Designing a nanobody against a DUF1893 domain-containing protein

The site on this target, a DUF1893 domain-containing protein from Haliovirga abyssi, mixes phenylalanines and isoleucines with lysine, arginine and aspartate. The chemical problem is to cover the oily surface without leaving polar groups cut off from water and short of partners. All structures and outcomes here are computed, and none has been checked by experiment.

Target sequence: MQDTMRILKNNEIIFRSRKKWIYPLFDAEIFIEKFNLNTEEIEIEDKIIGKAAAAFIIKMNVKKIYAHLLSELAKELLEKYNIEYKYDKIVKRINCKTEELFNKEDDVEKIVKILKERVKEN

Starting nanobody: QVQLVESGGGLVQAGGSLRLSCAASGFTFEDSISYWYRQAPGKEREWVAAIDSDTSYTRYADSVKGRFTISRDNAKNTVYLQMNSLKPEDTAVYYCNVLDLGPNPRAKNYWGQGTQVTVSA

A model of the two together, with the target as the first chain:
């Protein structure tokens, strides 16, 4: 299985996940809290970053990301919050329900709240 | 059934060493975070050290840095705490805590029974 998400510090992988979609970022939030990490010293590398994932990363106060695939919706949100980003490929929109749901929503707190509520219900 | 069995506590003189063990069964360590906590009489339980099961990334409370080392042995499903240069203020009940991240997004916490460490002057 390949990693879907990694947390890096000083170019070393300190955490990795093989879970799908948003679930690696829920684990990342736990890891950051439990290890009391300075989020300005880490980078999140993720296979696919859409708008929902970007909002979650911003909420975690992580300042640097590397997306293998980035949506333009995510890019716009990351730029609004001064997040340093890089990517291999960019698309207008990732084909998924959360990208459609948050297409016109820029309130990071609201996006994260809705996302967490949907995960709990399922 | 998940079990955490702690061992290695005891009485030791200041400056001495102890090695605590926490053996786990009933789940795999692959996607887990392991911790040692301690609680001295009349005080709140405090975090001591943490290790990620996959990457072996570690963090320590400032009070134990350079003296304590957390480690694990995946083959034995066991987490260790090597405690060197022990001080009387290290006297506490030490607890193993394992957070199983599992294949789904809901983590489960498991706690050991605790093992007493007493450091005499």
């Amino acid at each position: 299985m390949q990693d879907t998400m990694r947390i890096l510090k000083n170019n070393e992988i300190i955490f990795r996940s093989r879970k799908k979609w948003i679930y690696p970022l829920f684990d990342a939030e736990i890891f950051i809290e439990k290890f009391n990490l300075n989020t300005e010293e880490i980078e999140i590398e993720d296979k696919i970053i859409g708008k929902a994932a970007a909002a979650f990363i911003i909420k975690m106060n992580v300042k640097k990301i590397y997306a293998h695939l980035l949506s333009e919706l995510a890019k716009e949100l990351l730029e609004k919050y001064n997040i340093e980003y890089k990517y291999d490929k960019i698309v207008k929109r990732i084909n998924c329900k959360t990208e459609e749901l948050f297409n016109k929503e820029d309130d990071v707190e609201k996006i994260v709240k809705i996302l967490k509520e949907r995960v709990k219900e399922n | 059934q998940v079990q955490l069995v702690e061992s290695g506590g005891g009485l030791v003189q200041a400056g001495g060493s102890l090695r605590l063990s926490c053996a786990a069964s009933g789940f795999t360590f692959e996607d887990s975070i392991s911790y040692w906590y301690r609680q001295a009489p009349g005080k709140e339980r405090e975090w001591v050290a943490a290790i990620d099961s996959d990457t072996s990334y570690t963090r320590y409370a400032d009070s134990v840095k350079g003296r304590f080392t957390i480690s694990r042995d995946n083959a034995k499903n066991t987490v260790y705490l090597q405690m060197n240069s022990l001080k009387p203020e290290d006297t506490a009940v030490y607890y193993c805590n394992v957070l199983d991240l599992g294949p789904n997004p809901r983590a489960k916490n498991y706690w050991g029974q605790g093992t007493q460490v007493t450091v005499s002057a």

Numbering runs sequentially along each chain and follows no antibody scheme. Edits are always to the binder, in its loops CDR1, CDR2 and CDR3. Each mutant is compared with the parent sequence, the best design so far.

1. Q: The edits are Thr55 to Val in CDR2 and Arg106 to Phe in CDR3. Thr55 lies against target Ile13, Ile14 and Phe15, hydrogen bonding to Ile14's backbone, while Arg106 bonds to target Lys120's backbone. How does binding compare with the parent sequence? A: It is predicted to be worse. No reliable pose emerges, perhaps because neither new side chain can hydrogen bond.

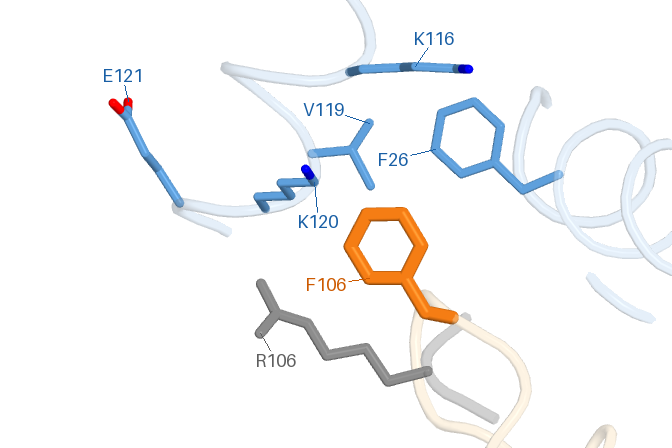
Arg106 to Phe is shown near target Val119, Lys120 and Glu121, with the old side chain gray, the new one orange and target residues blue. Throughout, dashed lines are the polar contacts of just the one model drawn; a bond that most other predictions lack is treated as absent in the text.

2. Q: Do Thr55 to Ser and Arg106 to Ile, replacing those same partners of target Ile14 and Lys120, weaken or strengthen the association? A: They weaken the modelled association, and the binder's placement is uncertain. Serine keeps a hydroxyl, so the loss of threonine's methyl group or of the arginine may be responsible.

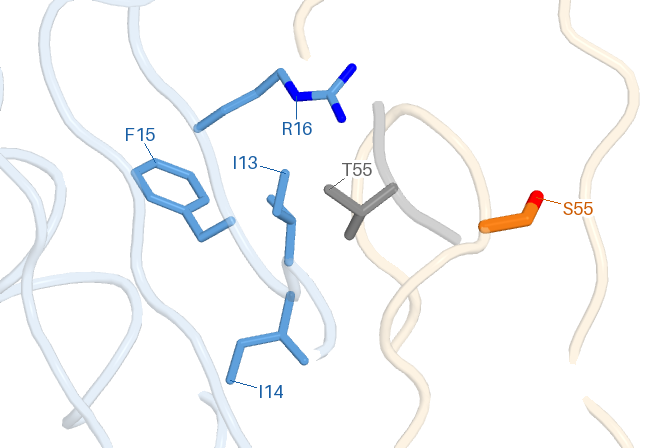
Thr55 to Ser is laid onto the earlier pose beside target Ile13, Ile14 and Phe15.

3. Q: In CDR3, Asn104 grazes target Lys19, and Pro105 rests on target Tyr23 and Val119. Is binding preserved, improved or reduced following Asn104 to Tyr and Pro105 to Gly? A: Predicted binding is reduced, with no dependable pose. Removing proline may loosen the loop and sacrifice packing, although the bulky tyrosine could also contribute.

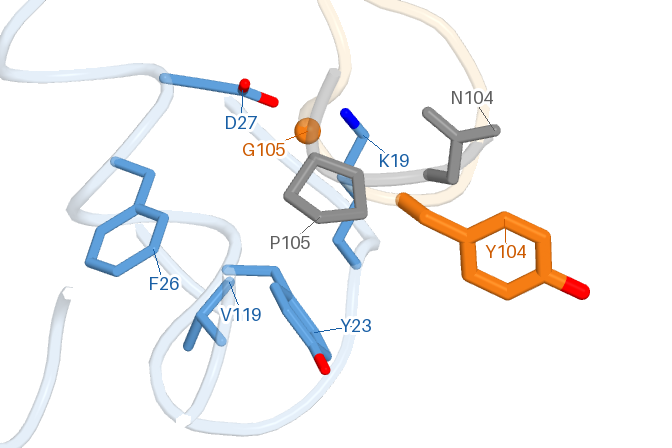
Asn104 to Tyr and Pro105 to Gly are laid onto the earlier pose near target Lys19, Tyr23 and Val119.

4. Q: Tyr57 to Val shrinks a CDR2 residue touching target Ile14, Phe31, Phe35 and Leu37, while Leu99 to Ile reshapes a CDR3 contact with target Lys34. Which binds more tightly, mutant or parent sequence? A: The parent sequence is expected to. The mutant's contacts are unresolved, but valine is probably too short to span the patch that tyrosine covers.

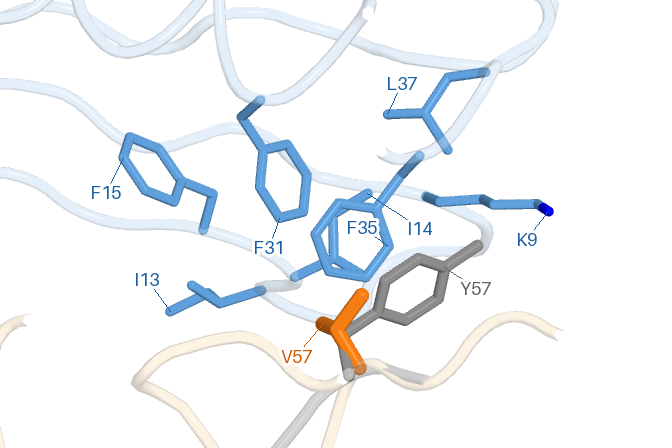
Tyr57 to Val is laid onto the earlier pose among target Ile14, Phe31, Phe35 and Leu37.

5. Q: Asp52 in CDR2 sits against target Phe15 and Phe31. Does Asp52 to Phe make a weaker or stronger partner? A: Stronger, the prediction suggests. Phe52 touches both rings and also reaches target Phe35, although binder Arg59 loses its hydrogen bond to target Asn36's backbone. An aromatic ring probably suits this oily cluster better than a charge that is costly to take out of water. This mutant becomes the parent sequence.

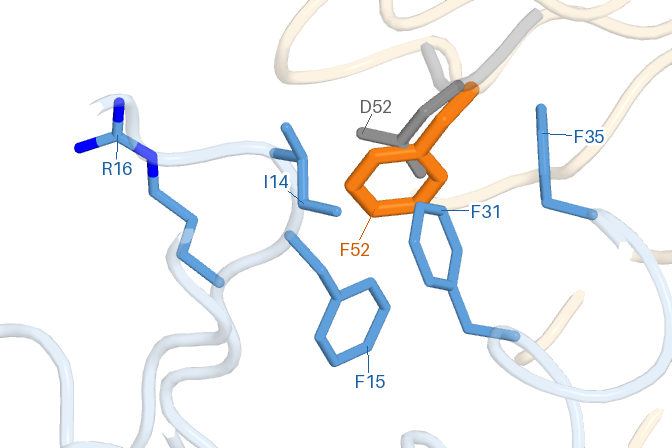
Asp52 to Phe is shown with target Phe15, Phe31 and Phe35.

6. Q: Ile33 in CDR1 contacts target Phe31 and Phe35. Arg59 in CDR2 lies along target Phe35 and Asn36, bonding to Phe35's backbone. How do Ile33 to Glu and Arg59 to Ile affect the binder? A: It probably underperforms the parent sequence by a wide computed margin and has no settled pose. Putting a charge against the rings and removing a hydrogen bond are both plausible costs.

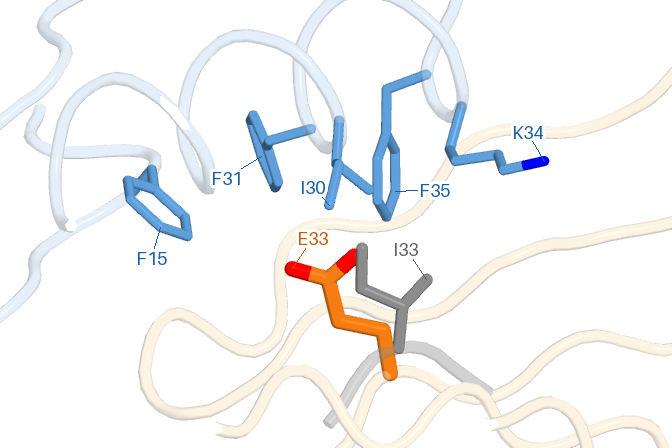
Ile33 to Glu is laid onto the earlier pose near target Phe31, Lys34 and Phe35.

7. Q: Ile51 in CDR2 only brushes target Phe35. Following Ile51 to Glu, how does binding compare with the parent sequence? A: It is predicted to be worse. Glu51 stays marginal to the interface, while binder Arg59 regains its bond to target Asn36 and binder Leu101 loses contact with target Asp27. The effect may be indirect, through disturbed packing within the nanobody.

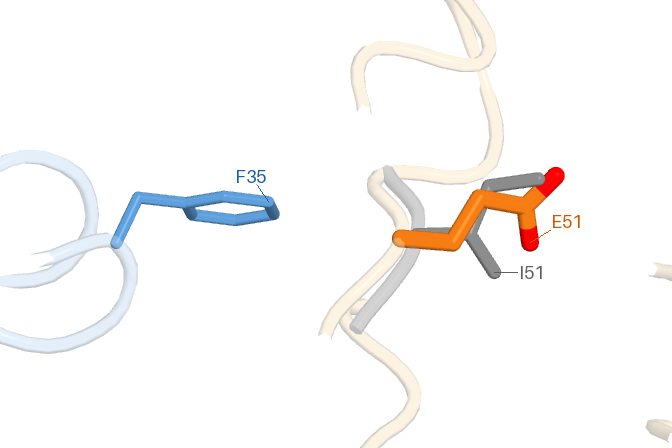
Ile51 to Glu is shown with target Phe35.

8. Q: Binder Thr55 touches target Ile13 and bonds to Ile14. Leu101 in CDR3 meets target Phe15, Asp27 and Ile30, and its backbone bonds to target Lys19. Do Thr55 to Tyr and Leu101 to Met weaken or strengthen the association? A: They greatly weaken the modelled association, leaving no trustworthy pose. Tyrosine may crowd the target strand, but its effect cannot be separated from methionine's.

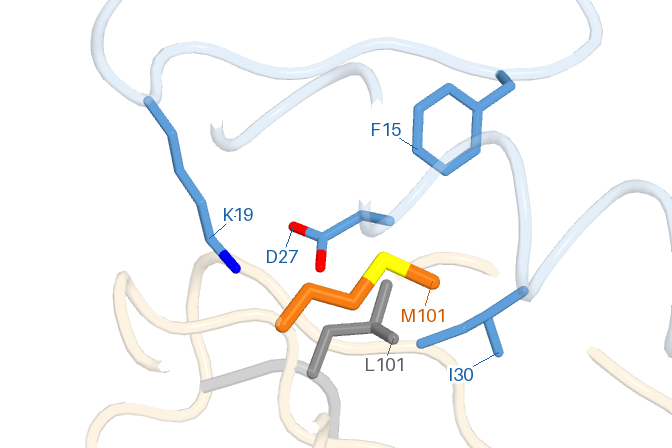
Leu101 to Met is shown with target Phe15, Lys19, Asp27 and Ile30.

9. Q: Glu30 in CDR1 makes no lasting contact with the target. Is binding preserved, improved or reduced following Glu30 to Thr? A: Predicted binding is preserved, probably because Thr30 also stays out of the interface. Binder Pro105 loses contact with target Val119 at no evident cost. The edit is not carried forward.

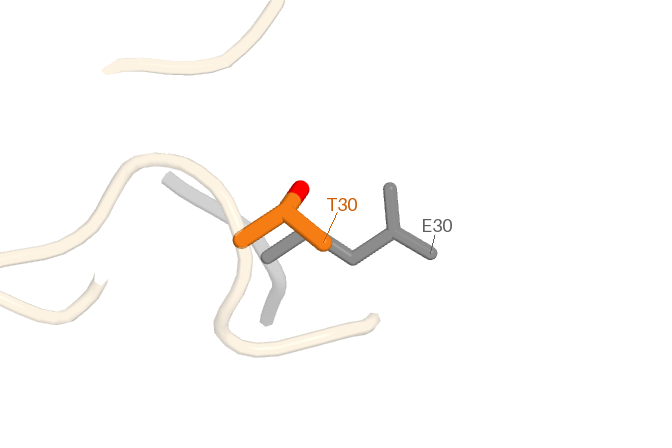
Glu30 to Thr is shown with no target residue close enough to draw.

10. Q: Leu101 to Phe enlarges the residue lying against target Phe15, Asp27 and Ile30. Which binds more tightly, mutant or parent sequence? A: Neither; their predictions look equivalent. Phe101 keeps those neighbours and the backbone bond to target Lys19, suggesting that either hydrophobic side chain serves. The parent sequence keeps leucine.

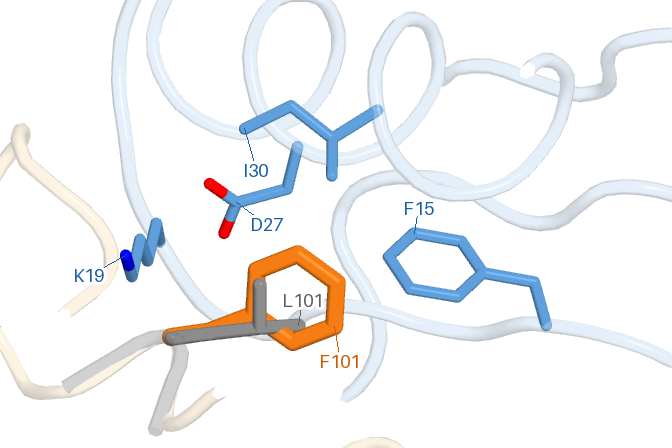
Leu101 to Phe is shown with target Phe15, Lys19, Asp27 and Ile30.

11. Q: Asp31 in CDR1 has no consistent target contact, while binder Phe52 meets target Phe15, Phe31 and Phe35. Do Asp31 to His and Phe52 to Leu make a weaker or stronger partner? A: Much weaker, by prediction, with no reliable placement. Leucine may lack the broad face needed to cover these rings, though histidine could share the blame.

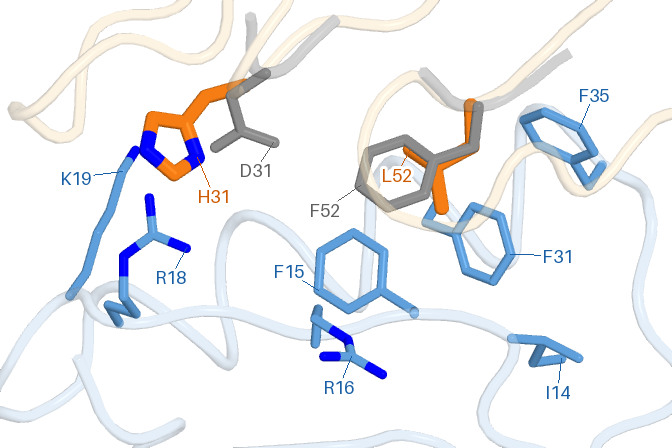
Phe52 to Leu and Asp31 to His are shown with target Phe15, Arg16, Phe31 and Phe35.

12. Q: Ala50 in CDR2 abuts target Phe35, and binder Asn104 now leans on target Tyr23. How do Ala50 to Leu and Asn104 to Arg affect the binder? A: It is expected to fall far below the parent sequence, and its pose is unresolved. Leucine may overfill a small space, or arginine may be repelled by target Lys19.

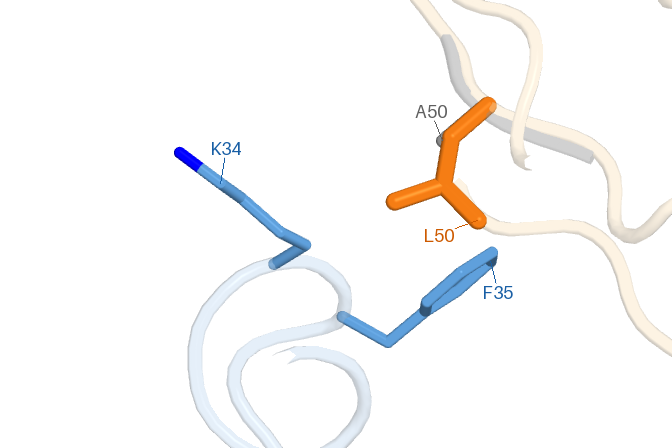
Ala50 to Leu is laid onto the earlier pose beside target Lys34 and Phe35.

13. Q: Binder Asp31 lacks a regular target partner, while Tyr57 covers target Ile14, Phe31, Phe35 and Leu37 and now hydrogen bonds to target Lys9. Following Asp31 to Glu and Tyr57 to Leu, how does binding compare? A: It is predicted to be far worse, without a dependable pose. Losing tyrosine's ring and hydroxyl seems the likelier cause, although the edits are not separated.

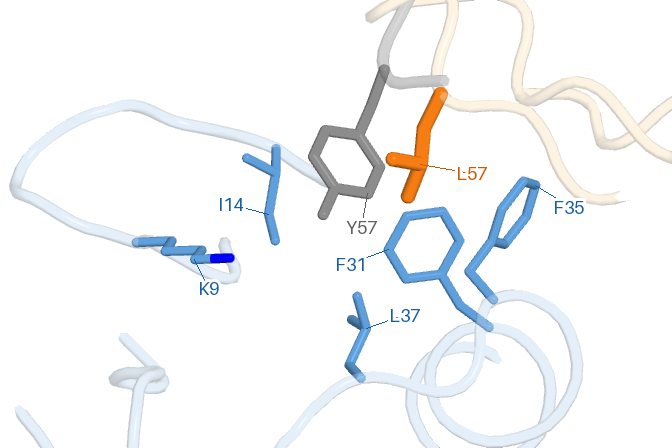
Tyr57 to Leu is shown with target Lys9, Ile14, Phe31, Phe35 and Leu37.

14. Q: Does Tyr57 to Arg alone, replacing the same contacts with target Lys9 and the oily patch, weaken or strengthen the association? A: It sharply weakens the computed association, and the new contacts cannot be assigned. This isolates the importance of Tyr57. Arginine probably covers the patch poorly and brings a like charge toward the lysine.

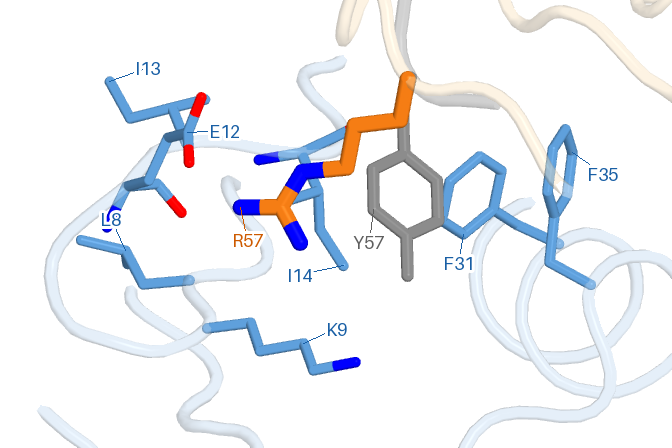
Tyr57 to Arg is laid onto the earlier pose near target Lys9, Ile14, Phe31 and Phe35.

15. Q: Binder Ile51 skims target Phe35, and Pro103 in CDR3 scarcely reaches target Lys19. Is binding preserved, improved or reduced following Ile51 to Leu and Pro103 to Trp? A: Predicted binding is greatly reduced, and no clear pose emerges. Such faint contacts do not explain the loss, though a change in loop shape might.

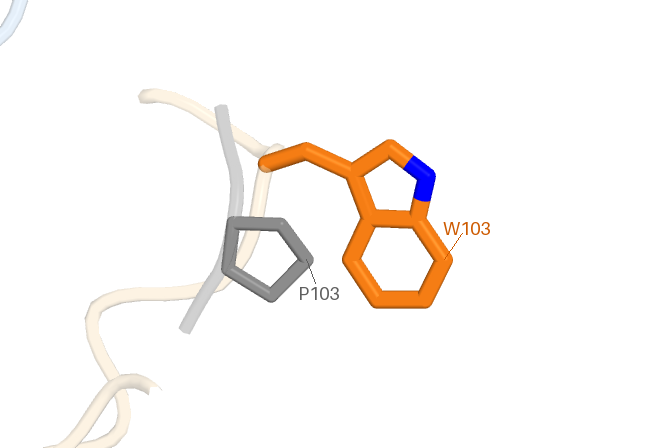
Pro103 to Trp is shown with no target residue close enough to draw.

16. Q: Tyr35 to Met changes a CDR1 contact with target Lys34, and Asn104 to Gly removes a side chain resting on target Tyr23. Which binds more tightly, mutant or parent sequence? A: The mutant, by a large predicted margin. Met35 still lies against Lys34, and Gly104's backbone gains a hydrogen bond to target Lys19. Glycine may let the loop turn toward that lysine, while flexible methionine may fit better along Lys34. Either edit could be responsible, and both enter the parent sequence.

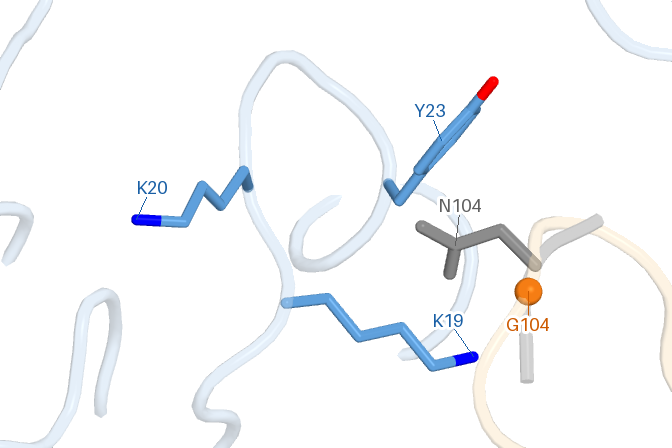
Asn104 to Gly is shown with target Lys19, Lys20 and Tyr23.

17. Q: Binder Leu99 now only grazes target Ile30 and Lys34. Does Leu99 to Phe make a weaker or stronger partner? A: Weaker, the prediction suggests. Phe99 presses against both residues, and binder Trp47 gains a bond to Lys34's backbone. Binder Arg59 trades packing against target Asn36 for a bond to its backbone and comes close to positively charged target Lys9. That repulsion, or strain from the larger ring, may outweigh the added contact.

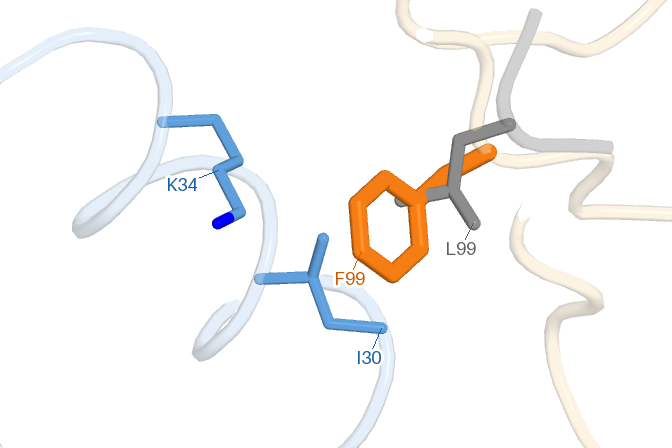
Leu99 to Phe is shown with target Ile30 and Lys34.

18. Q: Binder Met35 rests on target Lys34, and Leu99 lightly touches target Ile30 and Lys34. How do Met35 to Tyr and Leu99 to Phe affect the binder? A: It is expected to underperform the parent sequence by a large margin. Tyr35 contacts Lys34 and bonds to its backbone, while Phe99 meets Ile30 and Lys34. The drop exceeds that for Phe99 alone, which supports methionine at position 35 in this setting. Two rings may crowd the same lysine.

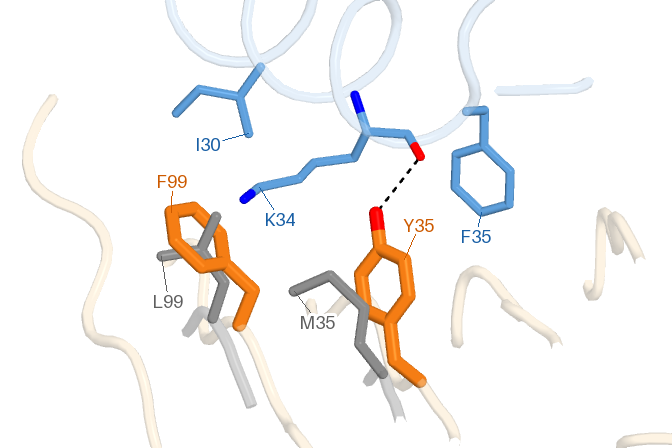
Leu99 to Phe and Met35 to Tyr are shown with target Ile30, Lys34 and Phe35.

The best design overall is mutant 16, carrying Tyr35 to Met, Asp52 to Phe and Asn104 to Gly. Its interface is modelled with confidence, and its predicted binding is far better than the starting nanobody's.

Final sequence: QVQLVESGGGLVQAGGSLRLSCAASGFTFEDSISMWYRQAPGKEREWVAAIFSDTSYTRYADSVKGRFTISRDNAKNTVYLQMNSLKPEDTAVYYCNVLDLGPGPRAKNYWGQGTQVTVSA

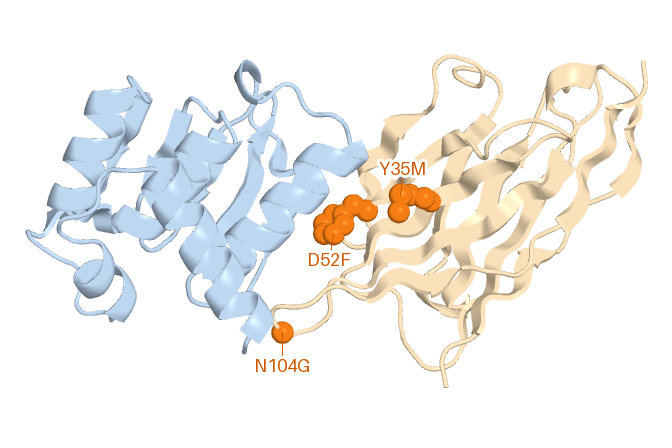
The whole final complex shows the target in pale blue and the binder in pale orange, with side chains that differ from the start as orange spheres.

The predictions favor a binder that covers target Phe15, Phe31 and Phe35 with aromatic side chains. Binder Phe52 and Tyr57 have the clearest support, each from a single edit, and tyrosine's hydroxyl also suits target Lys9. Hydrophobic Ile33 and small Ala50 complete the binder's cover, and Thr55 bonds to the neighbouring target strand, though evidence for these comes from paired edits. Binder Asp54 forms a salt bridge with target Arg16 whose value is untested.

In CDR3, the predictions favor leucine or phenylalanine at 101 and a backbone able to hydrogen bond to target Lys19, as at Leu101, Gly102 and Gly104, with Pro105 resting on target Tyr23. Beside target Lys34, they favor binder Met35 and Leu99 over a pair of rings. They argue against charges facing the phenylalanine cluster and against disturbing binder Ile51, however little of the target it touches. Extra contacts alone do not ensure better predicted binding.